Biochemist: The target is ubiquitinyl hydrolase 1 from Trichostrongylidae, or possibly one domain of it: MIPKECVYENPTDLLETYSDIRLIRRDGNCFYRAVLVAQIELMLNDREECARFEQISRGWQDRLIKLGYPDFTTTDFCEVFYKWMTPIWTHQADRKKIFEDLNDDGEANYLIIFLRLITAGFLKEHSEEYAPFIEDSSLADYCTTEIESMWKDADHLAVTGLVNAIGQSIRVQYMDQNAAPNGGLYYDFPPDRTEAPRITLLYRPGHYDLVYRR

The starting design is a 69-residue minibinder: MQMTKSEYREFFAQFISAFFEFFDEIYEAIKSSSDSSDEDIEELRKIFRKFFRFWNNPDNGEFKLSFLR

The two are predicted to dock like this:
């Protein structure tokens, strides 16, 4: 189960900023699962966010096919994702059913693979910008092994790809002071936005949990 | 042979890519026959979805790891 929990179980420094934590399974999908849960929670309380996310999500099927992803499996992942999301997008969601499904790995991983595919899709659409960050392989090979493969931890490039693919911003809050890439306490993806991100993840080496501001 | 959950996930990732290709090959064969029906394609999707849900549940992987011992 992925319940929302009180942050009092976290280090004292974080208790001044965050009131609640949702502990995410430590299985290599944690970043994608955390973002999925957080995005769903935003949509359950924001009809404009529903419309925005539906439009961008439905646009990805054709974009992935154009990039050369296989027709049958790509269509299946997209159709499963769209069908599952439809009650939320039409404001007819059964919250109990939604969170039961998010705790069922068979169902949840079906949704996660869609997020992994569009992450890879975004990076491939912008290959000239992102390929230079990959030292040991092509962008295509990196996407296959590190993004599209289930249970592979998200690195900095994967985080960048997903947030841009869904048009959402996230804050990554680091446990250790100055552990963020910029030497600070947190790092925003994408950087340099004027508005604070609506989703905040707590990062520990190799793991992401979902946290909520006081 | 016994696998850790980590070893199982790595094995599954390699296997699943080949399995996706297999399903895409079957799909193209069905389409090219021109005699196929939408019902044939829908049945293929049901089989694919059952496979994906089963293999992507770590609890099911634990069962399979025990069975392979």
């Amino acid at each position: 189960m992925i319940p929302k929990e009180c942050v009092y179980e976290n280090p004292t420094d974080l208790l001044e900023t965050y009131s609640d934590i949702r502990l995410i399974r430590r299985d290599g999908n944690c970043f994608y699962r955390a973002v999925l849960v957080a995005q769903i929670e935003l949509m359950l309380n924001d009809r404009e966010e529903c419309a925005r996310f539906e439009q961008i999500s439905r646009g990805w099927q054709d974009r992935l096919i154009k990039l050369g992803y296989p027709d049958f499996t790509t269509t299946d992942f997209c159709e499963v994702f769209y069908k599952w999301m439809t009650p939320i997008w039409t404001h007819q969601a059964d919250r109990k059913k939604i969170f039961e499904d998010l705790n069922d790995d068979g169902e949840a991983n079906y949704l996660i693979i869609f997020l992994r595919l569009i992450t890879a899709g975004f990076l491939k659409e912008h290959s000239e910008e992102y390929a230079p960050f990959i030292e040991d392989s092509s962008l295509a090979d990196y996407c296959t092994t590190e993004i599209e493969s289930m249970w592979k931890d998200a690195d900095h490039l994967a985080v960048t790809g997903l947030v841009n693919a869904i048009g959402q911003s996230i804050r990554v809050q680091y446990m250790d002071q100055n552990a963020a890439p910029n030497g600070g306490l947190y790092y925003d993806f994408p950087p340099d936005r004027t508005e604070a991100p609506r989703i905040t993840l707590l990062y520990r080496p190799g793991h992401y949990d979902l946290v909520y501001r006081r | 042979m016994q696998m850790t959950k980590s070893e199982y996930r790595e094995f599954f990732a390699q296997f699943i890519s080949a399995f996706f290709e297999f399903f895409d090959e079957i799909y193209e064969a069905i389409k090219s026959s021109s005699d196929s029906s939408d019902e044939d394609i829908e049945e293929l999707r049901k089989i694919f979805r059952k496979f994906f849900r089963f293999w992507n549940n770590p609890d099911n992987g634990e069962f399979k790891l025990s069975f392979l011992r």

How does it sit?

Structural biologist: Its first two helices lie against the target. Binder F20, F23, Y27, L44, F48 and F52 cover a patch formed by target F72, T73, F77, Y110 and I113. Binder R45, R49 and R53 pair with nearby acidic residues, while R9 and F12 reach target W151. All structures and outcomes here are computed, not measured, with each effect drawn from comparing predicted interfaces.

Biochemist: Binder F12 rests on target W151, and A13 grazes S149. Does F12->M + A13->S do anything to binding?

Structural biologist: Yes, it is predicted to strengthen it, making this the current lead. M12 and S13 only brush the W151 loop, but binder I16 now rests on that ring. Trading phenylalanine for flexible methionine may let the helix settle, though neither replacement is tested alone.

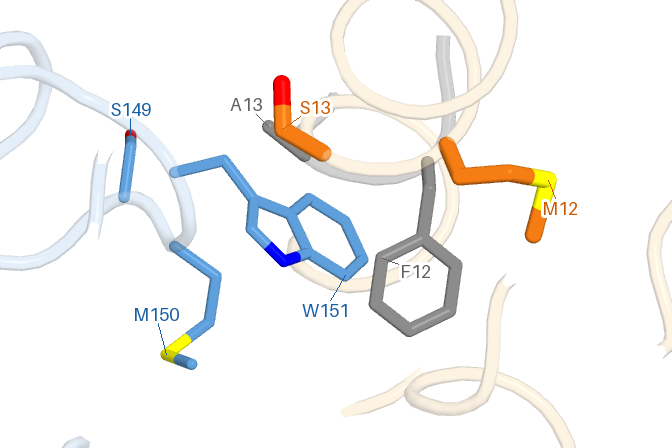
F12->M + A13->S beside target S149, M150 and W151, with old side chains gray, new ones orange and target residues blue. Each close-up shows one of several predicted models, with close polar atoms joined by dashes; the text counts only contacts that most of the models share.

Biochemist: Binder F20 touches target T73 and F77, Y27 hydrogen-bonds to D71 and lies on F72, and R53 pairs with E107. How does F20->M + Y27->M + R53->T alter recognition?

Structural biologist: Predicted recognition worsens sharply, and no reliable placement emerges. Losing aromatic packing, a hydrogen bond and a salt bridge together is probably too much.

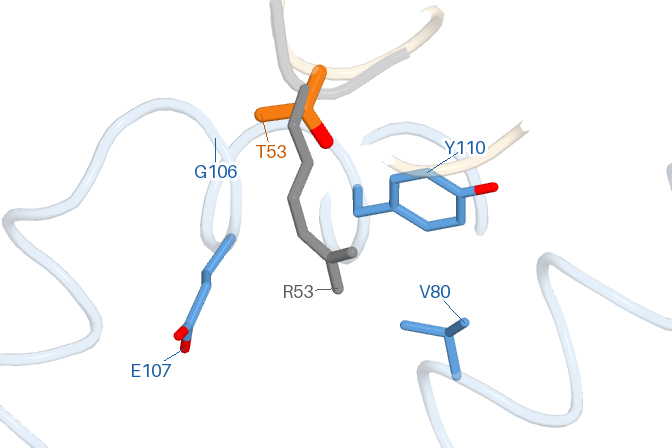
R53->T with target V80, G106, E107 and Y110.

Biochemist: Binder F23 leans on target F72. My claim is that F23->W binds better than the current lead. Agree?

Structural biologist: I disagree; it is predicted to bind worse. The pose becomes uncertain, so I can only infer that the larger indole crowds the space around F72.

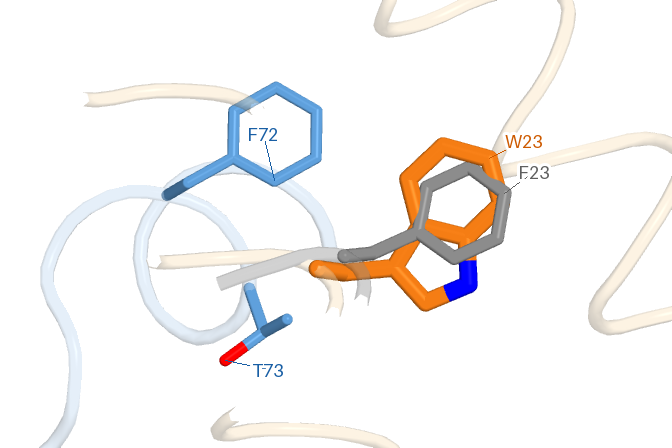
F23->W near target F72 and T73.

Biochemist: Binder D24 touches target P70 and hydrogen-bonds to the side chain and backbone of T73, while Y27 engages D71 and F72. Is D24->V + Y27->I a gain-of-affinity change?

Structural biologist: No, it reduces predicted affinity and leaves no dependable pose. Neither new side chain can hydrogen-bond, so this edge of the site may need polar partners.

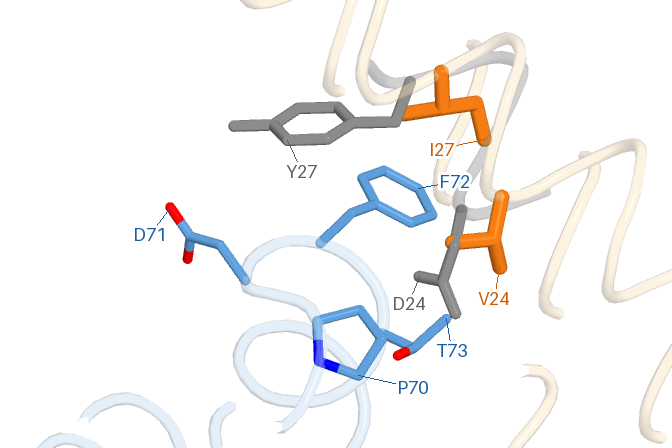
D24->V + Y27->I with target P70, D71, F72 and T73.

Biochemist: Binder N56 touches target N109 and W151, with a backbone hydrogen bond to N109. Does N56->T damage binding?

Structural biologist: It doesn't; predicted binding improves, and this becomes the current lead. T56 keeps its hold on N109 but leaves W151 in this model. Binder S13 now meets W151 and N57 meets target D105, so the compact threonine may help its surroundings fit.

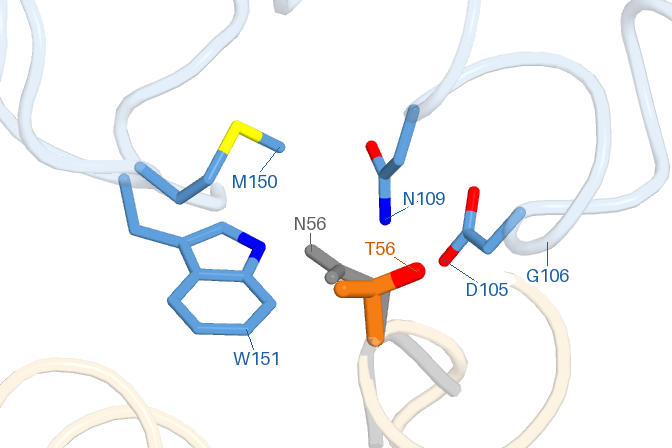
N56->T among target D105, G106, N109, M150 and W151.

Biochemist: Binder F23 and R45 both contact target F72, and R45 forms a salt bridge with D76. Is F23->W + R45->E likely to gain or lose affinity?

Structural biologist: It is predicted to lose a great deal, with no convincing pose. W23 was already unfavorable alone, and glutamate facing the acidic D76 probably adds repulsion.

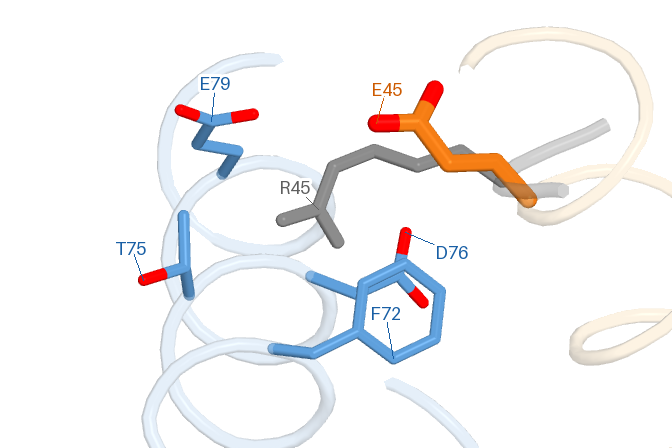
R45->E with target F72, T75, D76 and E79.

Biochemist: Binder F20 covers target T73 and F77, L44 touches F72, and R45 reaches F72 and D76. Does F20->M + L44->N + R45->L affect binding?

Structural biologist: Yes, it greatly weakens modelled binding, and the placement is unreliable. Asparagine puts a polar group against F72, and leucine cannot pair with D76. Either could matter, as could M20.

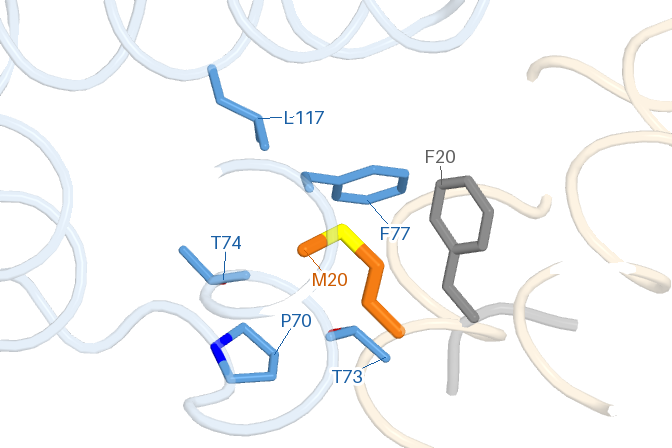
F20->M with target P70, T73, T74, F77 and L117.

Biochemist: Binder Y27 holds target D71 and F72, while N57, in a loop, hydrogen-bonds to D104 and touches D105. What does Y27->L + N57->R do to recognition?

Structural biologist: Predicted recognition is much worse, without a trustworthy pose. Arginine ought to suit those acidic neighbors, so I suspect the loss of tyrosine's ring and hydroxyl.

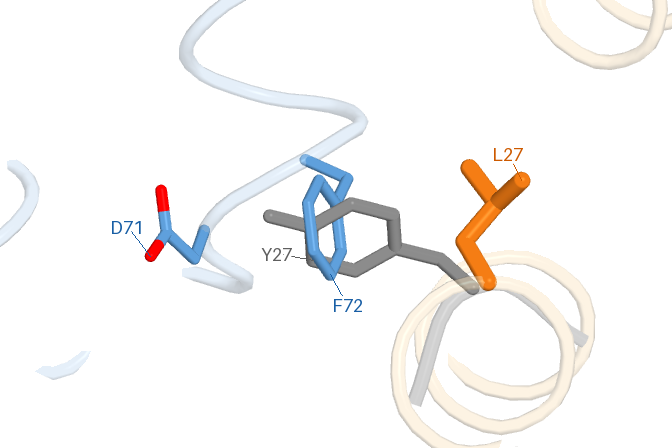
Y27->L beside target D71 and F72.

Biochemist: Binder R9 touches target D27 and W151, D24 bonds to T73, and F52 sits among F77, N109, Y110 and I113. Suppose I say R9->W + D24->S + F52->M beats the current lead?

Structural biologist: I disagree; it is predicted to bind far worse. S24 loses the hydrogen bonds, and M52 keeps only target F77 and Y110. W9 retains W151, but binder M12, S13 and I16 come away from it. Several anchors seem to loosen together.

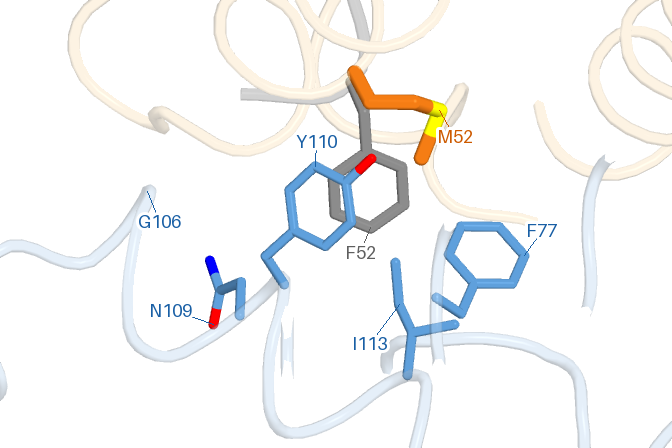
F52->M with target F77, G106, N109, Y110 and I113.

Biochemist: Binder Y27 still has its contacts with target D71 and F72. Does Y27->K alone raise affinity?

Structural biologist: No, predicted affinity falls steeply and the pose is unresolved. Lysine could in principle pair with D71, but apparently cannot replace a flat ring bearing a hydroxyl. Losing tyrosine may also have hurt the earlier designs with methionine, isoleucine or leucine here.

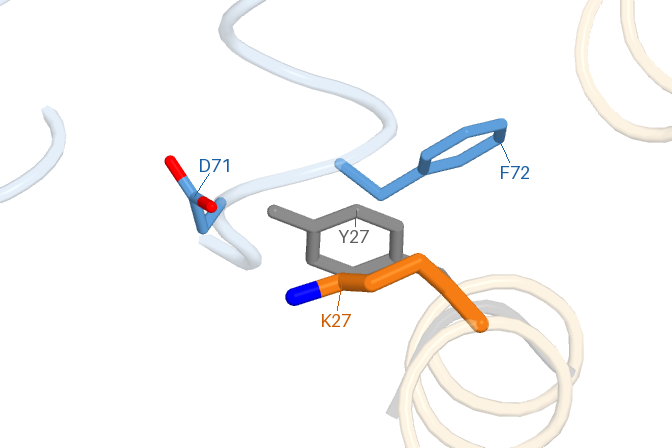
Y27->K near target D71 and F72.

Biochemist: Binder S34 has no steady target contact. R49 forms salt bridges with target D76 and E79 and touches V80 and Y110. Does S34->P + R49->Q harm binding?

Structural biologist: No, computed binding improves, so this is now the current lead. Q49 keeps the packing and hydrogen-bonds to D76, while binder R45 picks up E79, giving up its hydrogen bond to F72. One arginine may suffice for this acidic patch. P34 stays clear of the target, but could help by stiffening its loop.

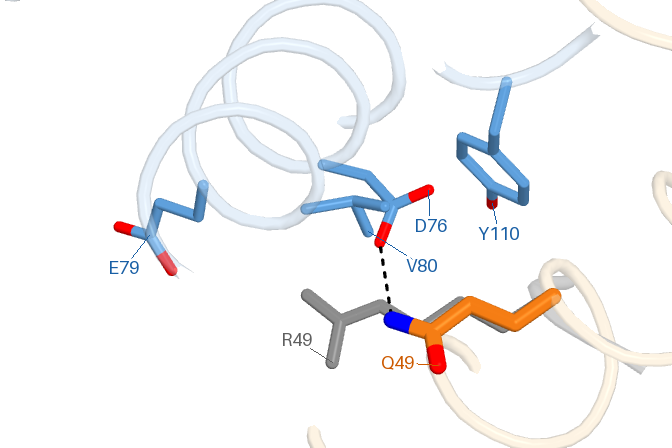
R49->Q with target D76, E79, V80 and Y110.

Biochemist: Binder F52 sits against target F77, N109, Y110 and I113, and P58 touches D105. Would F52->Y + P58->N gain or lose affinity?

Structural biologist: Likely neither; predicted affinity holds, and the current lead stays. Y52 preserves the packing and hydrogen-bonds to the N109 backbone, while N58 makes a backbone hydrogen bond with D105. Such bonds may merely repay the cost of displacing water.

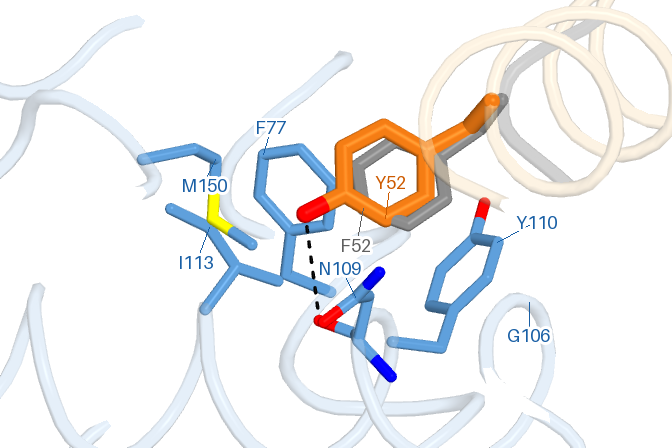
F52->Y among target F77, G106, N109, Y110, I113 and M150.

Biochemist: Binder F20 now touches target F77, I47 has no lasting contact, and N57 meets D104 and D105. Does F20->I + I47->L + N57->R change binding?

Structural biologist: Yes, it is predicted to strengthen it, and the current lead takes on all three. I20 contacts both T73 and F77, R57 forms a salt bridge with D104, and L47 stays off the target. Binder R9 and E10 also pair with target D153 and K152. Packing and charge pairing could both contribute, but I can't divide the credit.

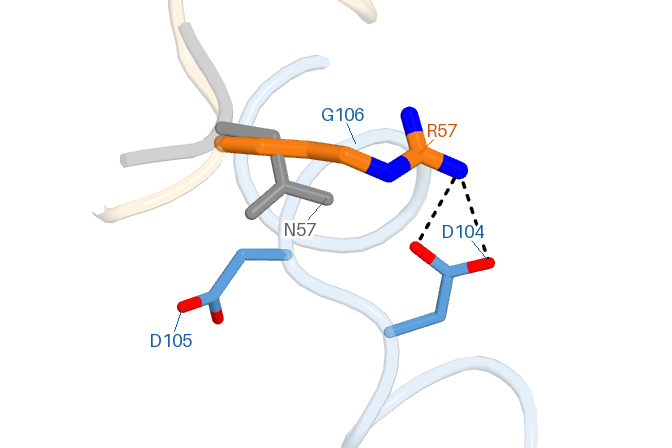
N57->R with target D104, D105 and G106.

Biochemist: Binder F23 rests on target F72, and F63 makes no stable contact. How does F23->A + F63->K alter recognition?

Structural biologist: Predicted recognition is about the same, so neither is kept. A23 still touches F72, and K63 remains off the interface. Position 23 seems to tolerate shrinking better than growing.

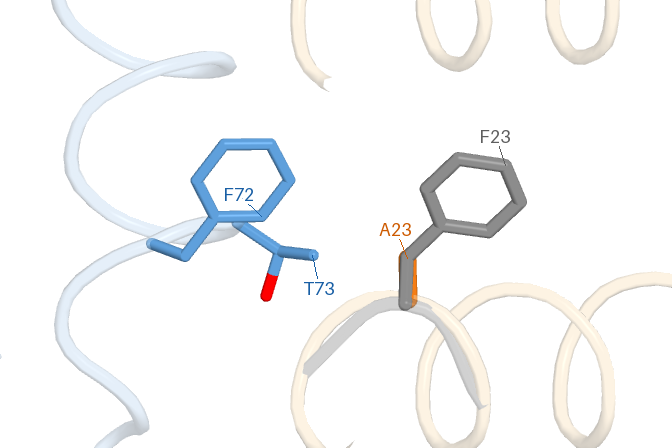
F23->A beside target F72 and T73.

Biochemist: Binder R57 pairs with target D104 and touches G106. I claim R57->K binds better. Agree?

Structural biologist: I disagree; the prediction is about equal, and R57 stays. K57 keeps G106 but loses the salt bridge, suggesting that this particular pairing matters little.

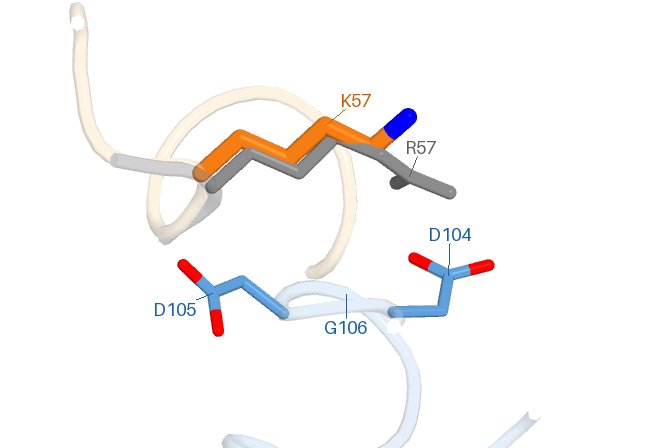
R57->K near target D104, D105 and G106.

Biochemist: Which design is best overall?

Structural biologist: The one carrying F12->M + A13->S + F20->I + S34->P + I47->L + R49->Q + N56->T + N57->R. It is predicted to bind far better than the start, with a confidently modelled interface. Its sequence is: MQMTKSEYREFMSQFISAFIEFFDEIYEAIKSSPDSSDEDIEELRKLFQKFFRFWTRPDNGEFKLSFLR

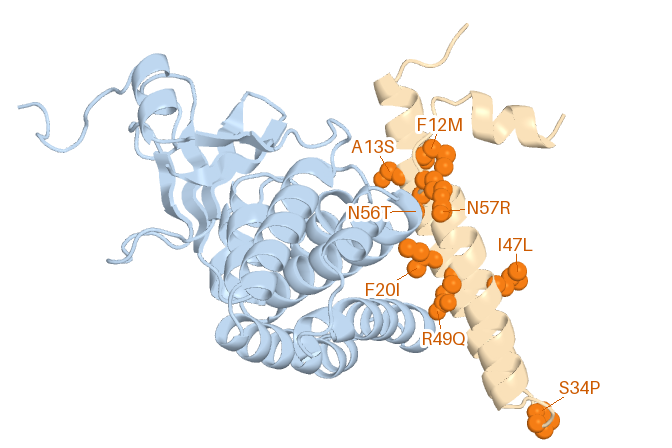
The whole final complex, with the target pale blue, the binder pale orange and side chains that differ from the start as orange spheres.

Biochemist: So what does this target want from a binder?

Structural biologist: The predictions favor a hydrophobic face over target F72, F77, Y110 and I113, supplied by binder I20, L44, F48 and an aromatic ring at 52. At its edge, they favor tyrosine at 27 for target D71 and F72, the clearest single requirement, and aspartate at 24 to hydrogen-bond with T73.

Along the acidic rim, binder R45 pairs with target D76 and E79, and R53 with E107, though neither was replaced alone. Neutral glutamine suits binder position 49, threonine suits 56, and arginine or lysine serves at 57. Binder R9, M12 and I16 gather around target W151.

The predictions argue against tryptophan at 23 and against giving up tyrosine at 27. Less certainly, since these came in combinations, they disfavor removing the carboxylate at 24 or the positive charge at 45.